Q: How can a nanobody grip a mostly helical surface where greasy side chains lie among acidic and basic ones? The site is on the radical SAM core domain of GTP 3',8-cyclase from Haemophilus ducreyi.

Target: RFQRQYTYLRLSITEVCNFRCNYCLPDGYRPPSHKQRFLNLVEIKRLARTFANLGTEKIRITGGEPTLRKDFLEIVETISQTEGIHKIALTTNGYRMERDIHLWQQVGITDLNISVDSLDPRQFQLITGENKLQSILKGIDRAFELGYKKIKVNAVLMKQYTAAELDKFLAWIKHKPIQMRFIELMETGEMDNFFKTQHLSGQTVMQRLLAEGWRLQPKAVNDGPAK

Starting nanobody: QVQLVESGGGLVQAGGSLRLSCGASGTDGRMNGFGWYRQASGKQRELVASILLERTINYADSVKGRFTISRDNAKNTVYLQMNSLKPEDTAVYYCKALDYNRYDTLDYWGQGTQVTVSS

Predicted structure:
């Protein structure tokens, strides 16, 4: 394992999410019956410093929805001020991005990974339980206006939804600096029936894209087409 | 209700100094950030300086090295120290405060204080 084993850290700061995505939290977030403890600011500072000393240069903030934490801005600022950390990525459903992206940039978010499982408002609401697609798309546009050069967009591959919308996604990203990533469903015991009915393999998507004239990039095809 | 009260404006000769302050009242919590904006007669309001949290500070290019923003969290107050003032700094100066955790209102504005720099 090369120096890469320490260059990148994924940091989950909460399990709380405000969406009810059918592939993850179809009933929404349910607090456990016992008290749940997430990493506090002091602990996050220690982790960032420790991993920076081990050679980590990039930290990706994730969780359920990280921007729901009341101290989210302080978390980003603390990580940004850690010597050796040069990139801070945020994985978010984009719910607050239209309002807050300028604040995220100011405290140190350098990279954006936005979950957008559909470009149709009705299907987006069926997948996520929320009618927020247009606000999320406006947030992406605001990020480009603020000078973000490239935004990564993730969509979970689902037979019923993503296969029907593939051409819409491709048209959407054609003239935007968006790196589109399609994510295969993972089989889990709790969601096994959903997996069996909705799973769409990355190979199937790749074969369709090749037949339509797309070409492979030097990254794994299961991560989706590169731009 | 959050209210912002600016003070410290006035008339000063070029090369002089003023210190503006802006206190936030009507809140249970600490403001996440503060900013100073200014609007000269007939012009659009522009950012002068901002402080987000404790250490994320930005200045307009026209005031870098001359103005310093700071905050006192115990008083929930922001300051703008203005040195080496020029006639082009003449404007109404507005305080802005940010409460990130309020969904319906992100920003609060003061009523402004006049700064006039004479030649």
């Amino acid at each position: 394992r090369f120096q890469r084993q320490y260059t990148y850290l994924r940091l989950s700061i909460t399990e709380v999410c405000n969406f009810r995505c059918n592939y993850c939290l179809p009933d929404g977030y349910r607090p456990p019956s016992h008290k749940q403890r997430f990493l506090n600011l002091v602990e996050i500072k220690r982790l960032a410093r420790t991993f920076a000393n081990l050679g980590t240069e990039k930290i990706r903030i994730t969780g359920g929805e990280p921007t729901l934490r009341k101290d989210f801005l302080e978390i980003v600022e603390t990580i940004s001020q850690t010597e050796g950390i040069h990139k801070i990525a945020l994985t978010t459903n984009g719910y607050r991005m239209e309002r807050d992206i300028h604040l995220w940039q100011q405290v140190g978010i350098t990279d954006l990974n936005i979950s957008v499982d559909s470009l149709d408002p009705r299907q987006f609401q069926l997948i996520t339980g929320e009618n927020k697609l247009q606000s999320i798309l406006k947030g992406i546009d605001r990020a480009f206006e603020l000078g973000y050069k490239k935004i990564k967009v993730n969509a979970v591959l689902m037979k019923q939804y993503t296969a029907a919308e593939l051409d819409k996604f491709l048209a959407w990203i054609k003239h935007k600096p968006i790196q589109m990533r399609f994510i295969e469903l993972m089989e889990t015991g709790e969601m096994d029936n959903f997996f069996k009915t909705q799973h769409l393999s990355g190979q199937t998507v790749m074969q369709r894209l090749l037949a339509e004239g797309w070409r492979l990039q030097p990254k794994a095809v299961n991560d989706g087409p590169a731009k | 209700q959050v209210q912002l009260v600016e003070s410290g404006g006035g008339l000063v000769q070029a090369g002089g100094s003023l210190r503006l302050s802006c206190g936030a009242s009507g809140t249970d919590g600490r403001m996440n950030g503060f900013g100073w904006y200014r609007q000269a007669s007939g012009k659009q309001r522009e950012l002068v300086a901002s402080i987000l949290l404790e250490r994320t500070i930005n200045y307009a290019d026209s005031v870098k090295g001359r103005f310093t923003i700071s905050r006192d969290n115990a008083k929930n107050t922001v300051y703008l120290q203005m040195n080496s003032l020029k006639p082009e700094d003449t404007a109404v100066y507005y305080c802005k405060a940010l409460d990130y955790n309020r969904y319906d209102t992100l920003d609060y504005w003061g009523q402004g204080t006049q700064v006039t720099v004479s030649s």

A: It must cover the greasy patches without leaving buried charges unpaired. All structures and binding changes here come from a computational model, not from measurement. Numbering is sequential along each chain, with no antibody scheme. Each trial is compared with the parent, the best design so far.

Q: What does Y100E do in CDR3?

A: Predicted binding is sharply reduced. The binder's Tyr100 lies against target Leu73, Arg96, Asp100 and Leu103, while the glutamate variant has no reliable pose. Trading a broad ring for a negative charge near leucines and an aspartate is the likely cost.

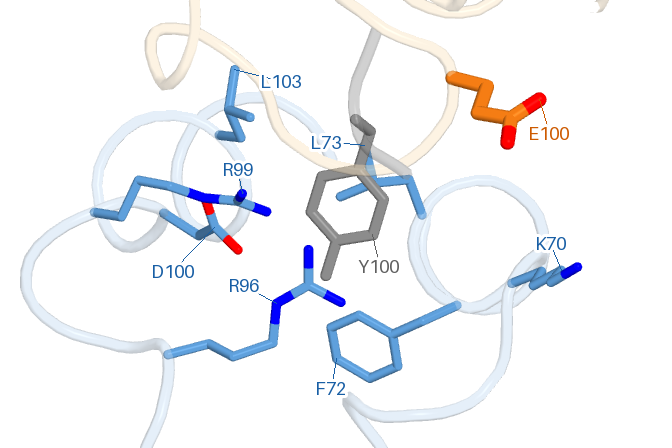
Y100E is overlaid on the parent's pose near Leu73, Arg96, Asp100 and Leu103, with the old side chain gray, the new one orange and target residues blue. Here and below, any dashes link polar atoms that lie close in one sampled model; the text follows the consensus of the predictions, so the two can differ.

Q: And L52V+L53K, in CDR2?

A: The pair comes out far behind in the prediction. The binder's Leu52 rests on target Leu103 and Val107, and its Leu53 on target Leu73, Glu74 and Glu77. Lysine might seem suited to those acids, but no convincing complex emerges, and this trial cannot separate the swaps.

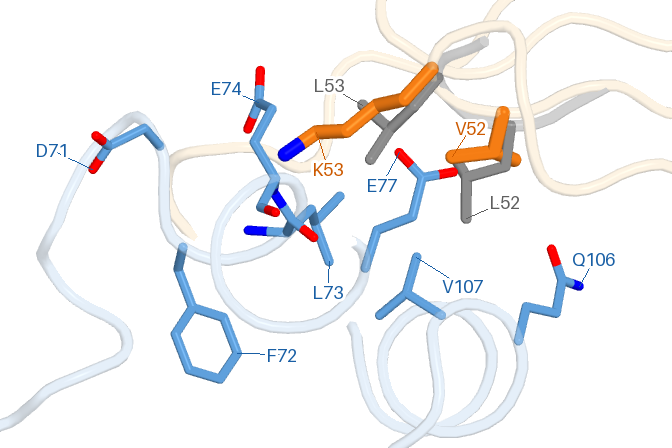
L52V+L53K is overlaid on the parent's pose near target Leu73, Glu74, Glu77 and Val107.

Q: What about L52V alone?

A: It is predicted to be very harmful, enough by itself to leave the pose uncertain. Valine is still greasy, but it is shorter and branches nearer the backbone, so it probably cannot reach target Leu103 and Val107 as leucine does.

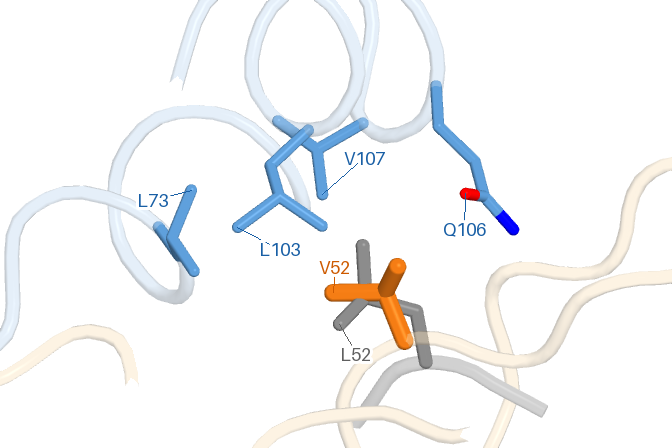
L52V is shown with target Leu73, Leu103, Gln106 and Val107.

Q: How does Y100F+N101Q fare in CDR3?

A: Predicted binding is greatly reduced. Phenylalanine keeps the ring but drops the hydroxyl, and glutamine lengthens the binder's Asn101, which leans on target Lys70. The variant finds no settled placement, and either swap could be responsible.

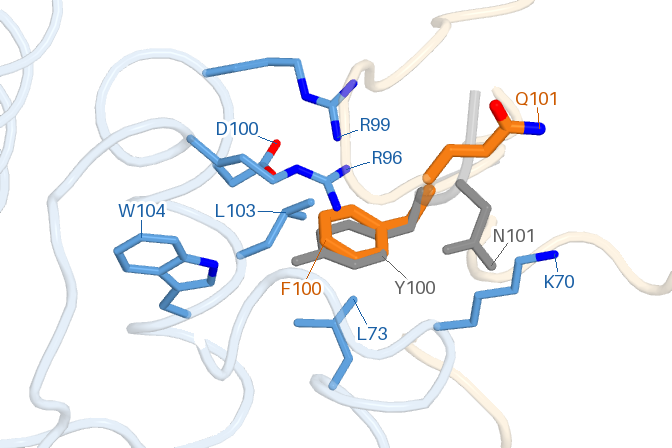
Y100F+N101Q is overlaid on the parent's pose near target Lys70, Leu73, Arg96 and Asp100.

Q: What happens with E54Q in CDR2?

A: Predicted binding is greatly improved, and this becomes the parent. Both glutamate and glutamine only graze target Glu77, so the gain may come from removing repulsion between acids.

CDR3 also shifts. The binder's Tyr100 gains a hydrogen bond to the backbone of target Thr67, while losing contact with target Asp100 and its own backbone bonds to target Arg96 and Arg99. The binder's Asn101 backbone now bonds to target Arg96, and its Arg102 settles against target Leu68.

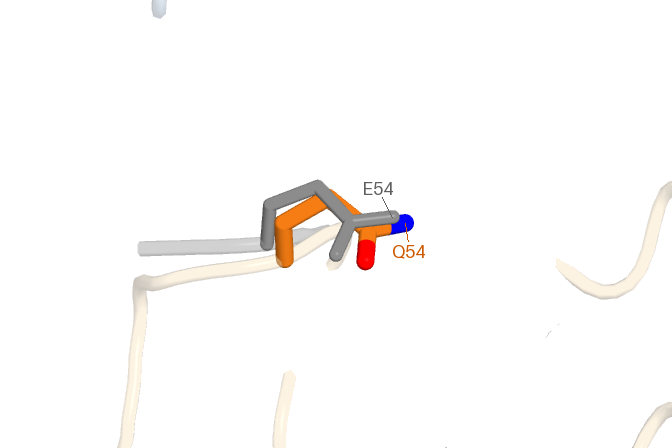
E54Q is shown in close-up, with no target residue near enough to draw.

Q: What of G29F+R102Y, in CDR1 and CDR3?

A: Together they are predicted to be very harmful. The binder's Gly29 has no lasting target contact, while its Arg102 covers target Leu68 and bonds through its backbone to target Tyr95 and Arg96. With both replaced by aromatics, there is no dependable pose to show which matters.

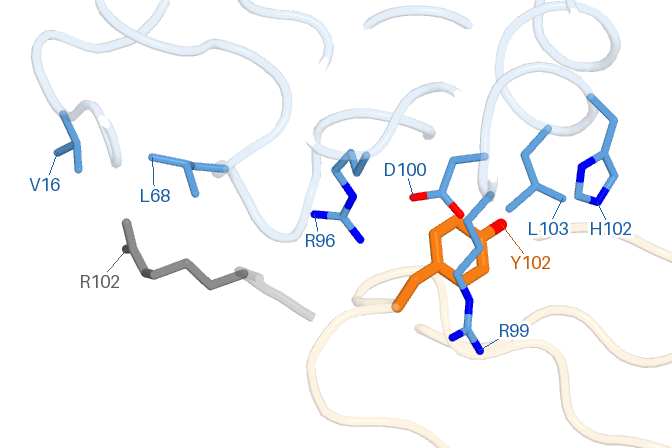
R102Y is overlaid on the parent's pose near target Leu68, Arg96 and Arg99.

Q: And N101W+R102K in CDR3?

A: This comes out far behind in the prediction, with no clear docking. Both original residues bond to target Arg96 through their backbones. Bulky tryptophan could distort that stretch, or lysine could cover target Leu68 less well than arginine.

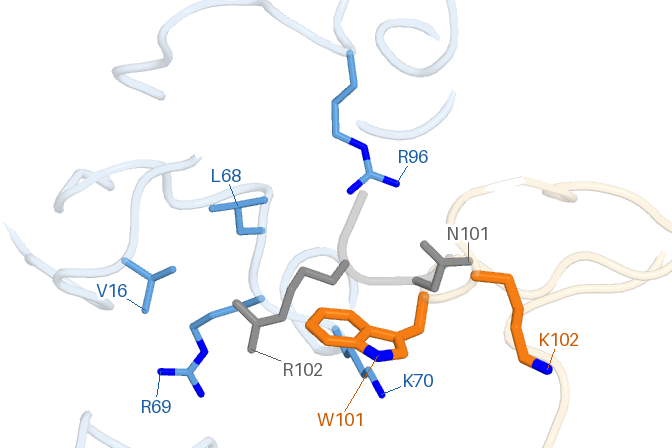
N101W+R102K is overlaid on the parent's pose near target Leu68, Lys70 and Arg96.

Q: What does G29F do by itself?

A: Predicted binding is again sharply reduced, and the pose becomes unreliable. Contacts do not explain it, since the binder's Gly29 makes no steady ones. CDR1 may need a backbone shape that glycine permits. This swap alone could account for the G29F+R102Y result.

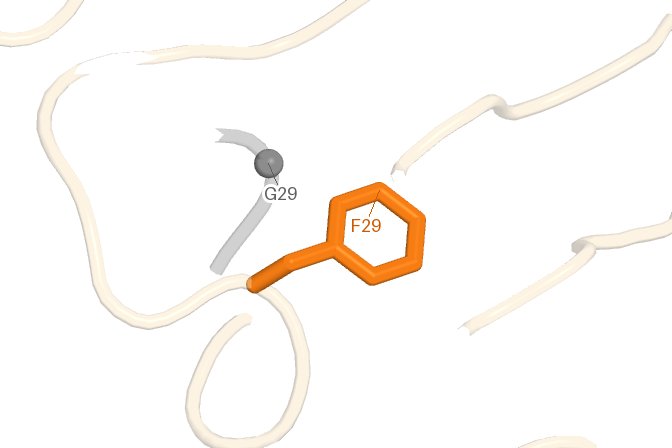
G29F is shown in close-up, with no target residue in the drawing.

Q: How about L53A+D104G, in CDR2 and CDR3?

A: The pair is predicted to be helpful and joins E54Q in the parent. The binder's Ala53 still touches target Leu73, Glu74 and Glu77. Its Gly104 only brushes target Arg96, giving up the aspartate's backbone bond there and its salt bridge to target Arg99.

Elsewhere, the binder's Asn32 bonds to the backbone of target Lys70, its Leu52 reaches target Gln106, and its Gln54 backbone bonds to target Glu77. Its Arg102 loses the bond to target Arg96, and its Tyr103 leaves target Leu68. Smaller residues may let the loops seat better, though neither swap can be credited alone.

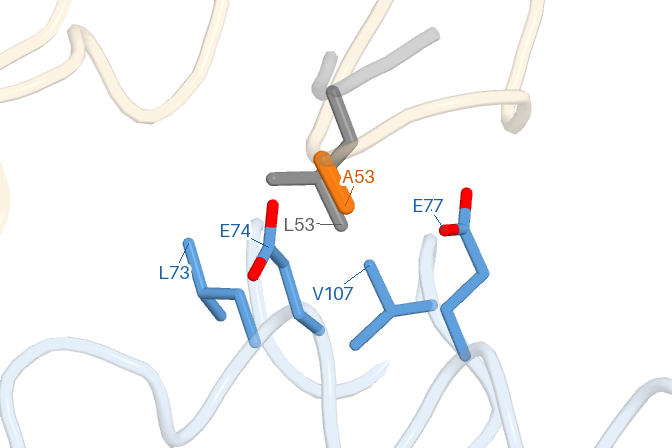
L53A is shown with target Leu73, Glu74, Glu77 and Val107.

Q: What does L106I do in CDR3?

A: It is predicted to be harmless but no real help, so the parent stays. The binder's Leu106 only skims target Arg99, and isoleucine makes no regular contact, so there seems little to lose.

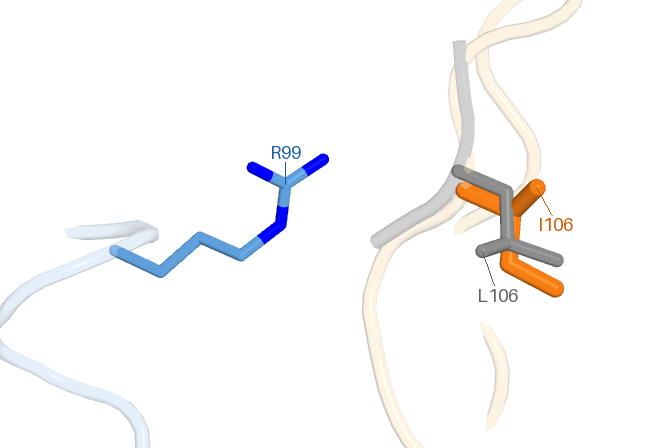
L106I is shown with target Arg99.

Q: And L52N+R55M in CDR2?

A: Predicted binding is heavily reduced, with no trustworthy pose. Asparagine puts a polar amide where leucine meets target Leu103, Gln106 and Val107. Methionine cannot reproduce the arginine's hydrogen bond to target Gln81. Either could contribute.

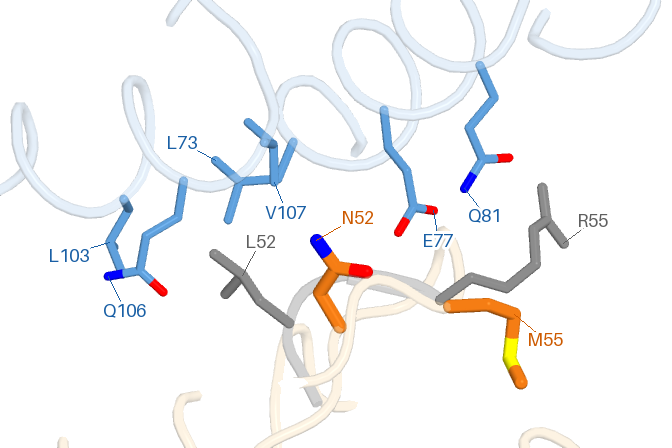
L52N+R55M is overlaid on the parent's pose near target Gln81, Leu103 and Val107.

Q: What about L52R+Q54S in the same loop?

A: It comes out well behind in the prediction, a large loss with no stable placement. Arginine brings length and charge to the greasy patch at target Leu103 and Val107. Serine could in principle keep the backbone bond to target Glu77, so arginine is the likelier cause, though this is not isolated.

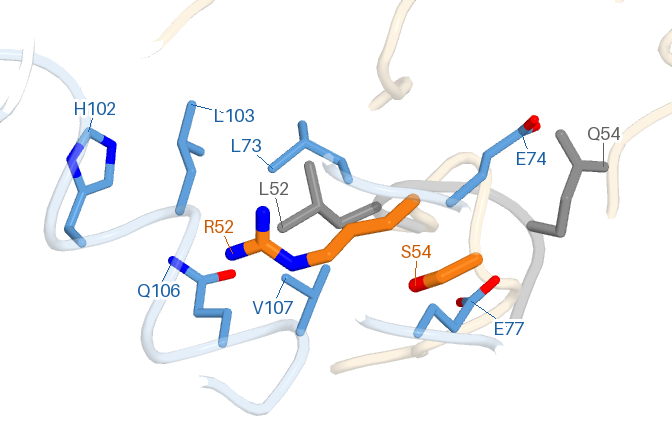
L52R+Q54S is overlaid on the parent's pose near target Glu77, Leu103 and Val107.

Q: How does T56N+T105E fare, in CDR2 and CDR3?

A: The pair is predicted to be harmful. The binder's Asn56 keeps the backbone bond to target Glu77, but loses threonine's side-chain bond there and its contact with target Val107. Glu105 gives up the binder's Thr105 bonds to target Arg96, Arg99 and Asp100, perhaps repelled by that aspartate. The binder's Leu106 now rests on target Arg99, but its Tyr100 lets go of target Thr67 and Arg96.

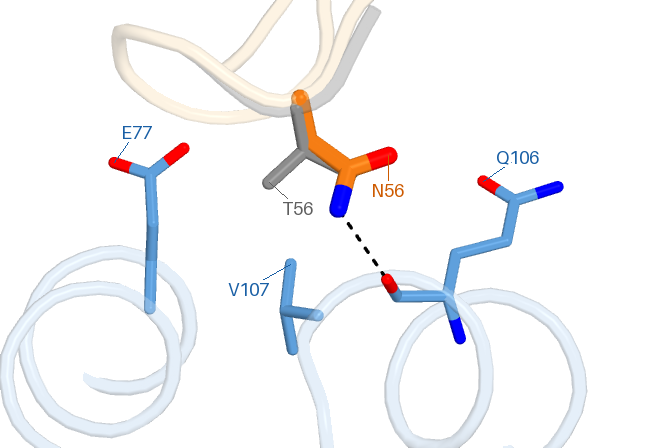
T56N is shown with target Glu77, Gln106 and Val107.

Q: And R55S+L98F, in CDR2 and CDR3?

A: Predicted binding is reduced. The binder's Ser55 hydrogen-bonds to target Glu77 and Gln81, but lacks arginine's packing against Gln81. Its Phe98 touches target Leu73 as well as Leu103. The larger ring may nudge the binder's Tyr100, which loses its bond to target Thr67, but the swaps are not separated.

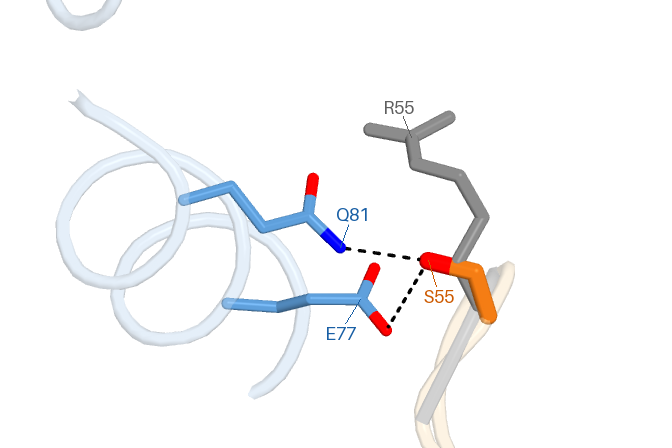
R55S is shown with target Glu77 and Gln81.

Q: What does G29F+R102Y do on the current parent?

A: It is again predicted to be very harmful, with no credible pose. The binder's Arg102 here rests on target Leu68 and bonds through its backbone to target Tyr95. Since G29F alone was so costly earlier, the tyrosine's own effect remains unknown.

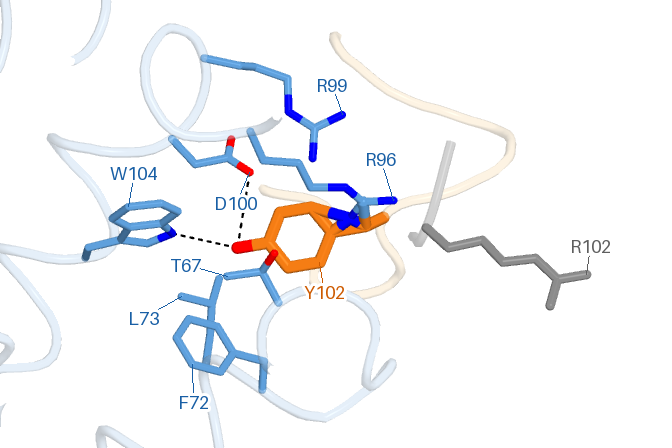
R102Y is shown with target Thr67, Phe72, Arg96 and Arg99.

Q: Which design is best overall?

A: The one carrying L53A+E54Q+D104G. Its predicted binding is greatly improved over the start, and its modelled interface is confident.

Final nanobody: QVQLVESGGGLVQAGGSLRLSCGASGTDGRMNGFGWYRQASGKQRELVASILAQRTINYADSVKGRFTISRDNAKNTVYLQMNSLKPEDTAVYYCKALDYNRYGTLDYWGQGTQVTVSS

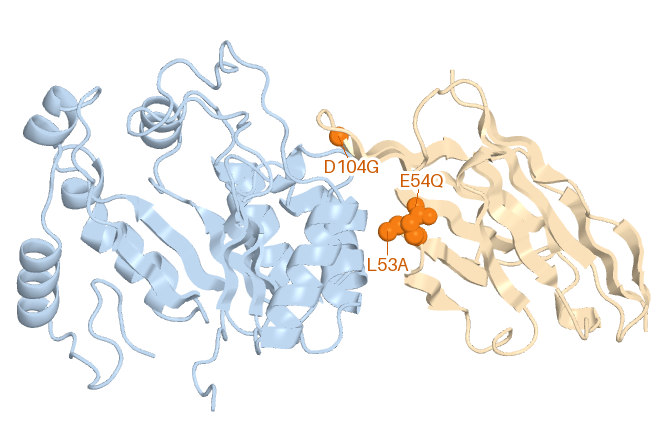
The final complex shows the target in pale blue, the binder in pale orange and the changed side chains as orange spheres.

Q: What does this target want from a binder?

A: In CDR2, the predictions favor leucine at 52, against target Leu103 and Val107, and neutral glutamine over glutamate at 54, near target Glu77. They keep the binder's Arg55 and Thr56, which hydrogen-bond to target Gln81 and Glu77.

In CDR3, they favor tyrosine at 100, with its ring on target Phe72 and Leu73 and hydrogen bonds to target Thr67 and Trp104. The binder's Leu98, Asn101, Arg102 and Thr105 complete that surface, though they were changed only in pairs. Small residues at binder positions 53 and 104 are favored together, and 106 tolerates isoleucine.

The predictions argue against shortening the binder's Leu52, putting an acid at its positions 54 or 100, and replacing its Gly29 with a bulky ring.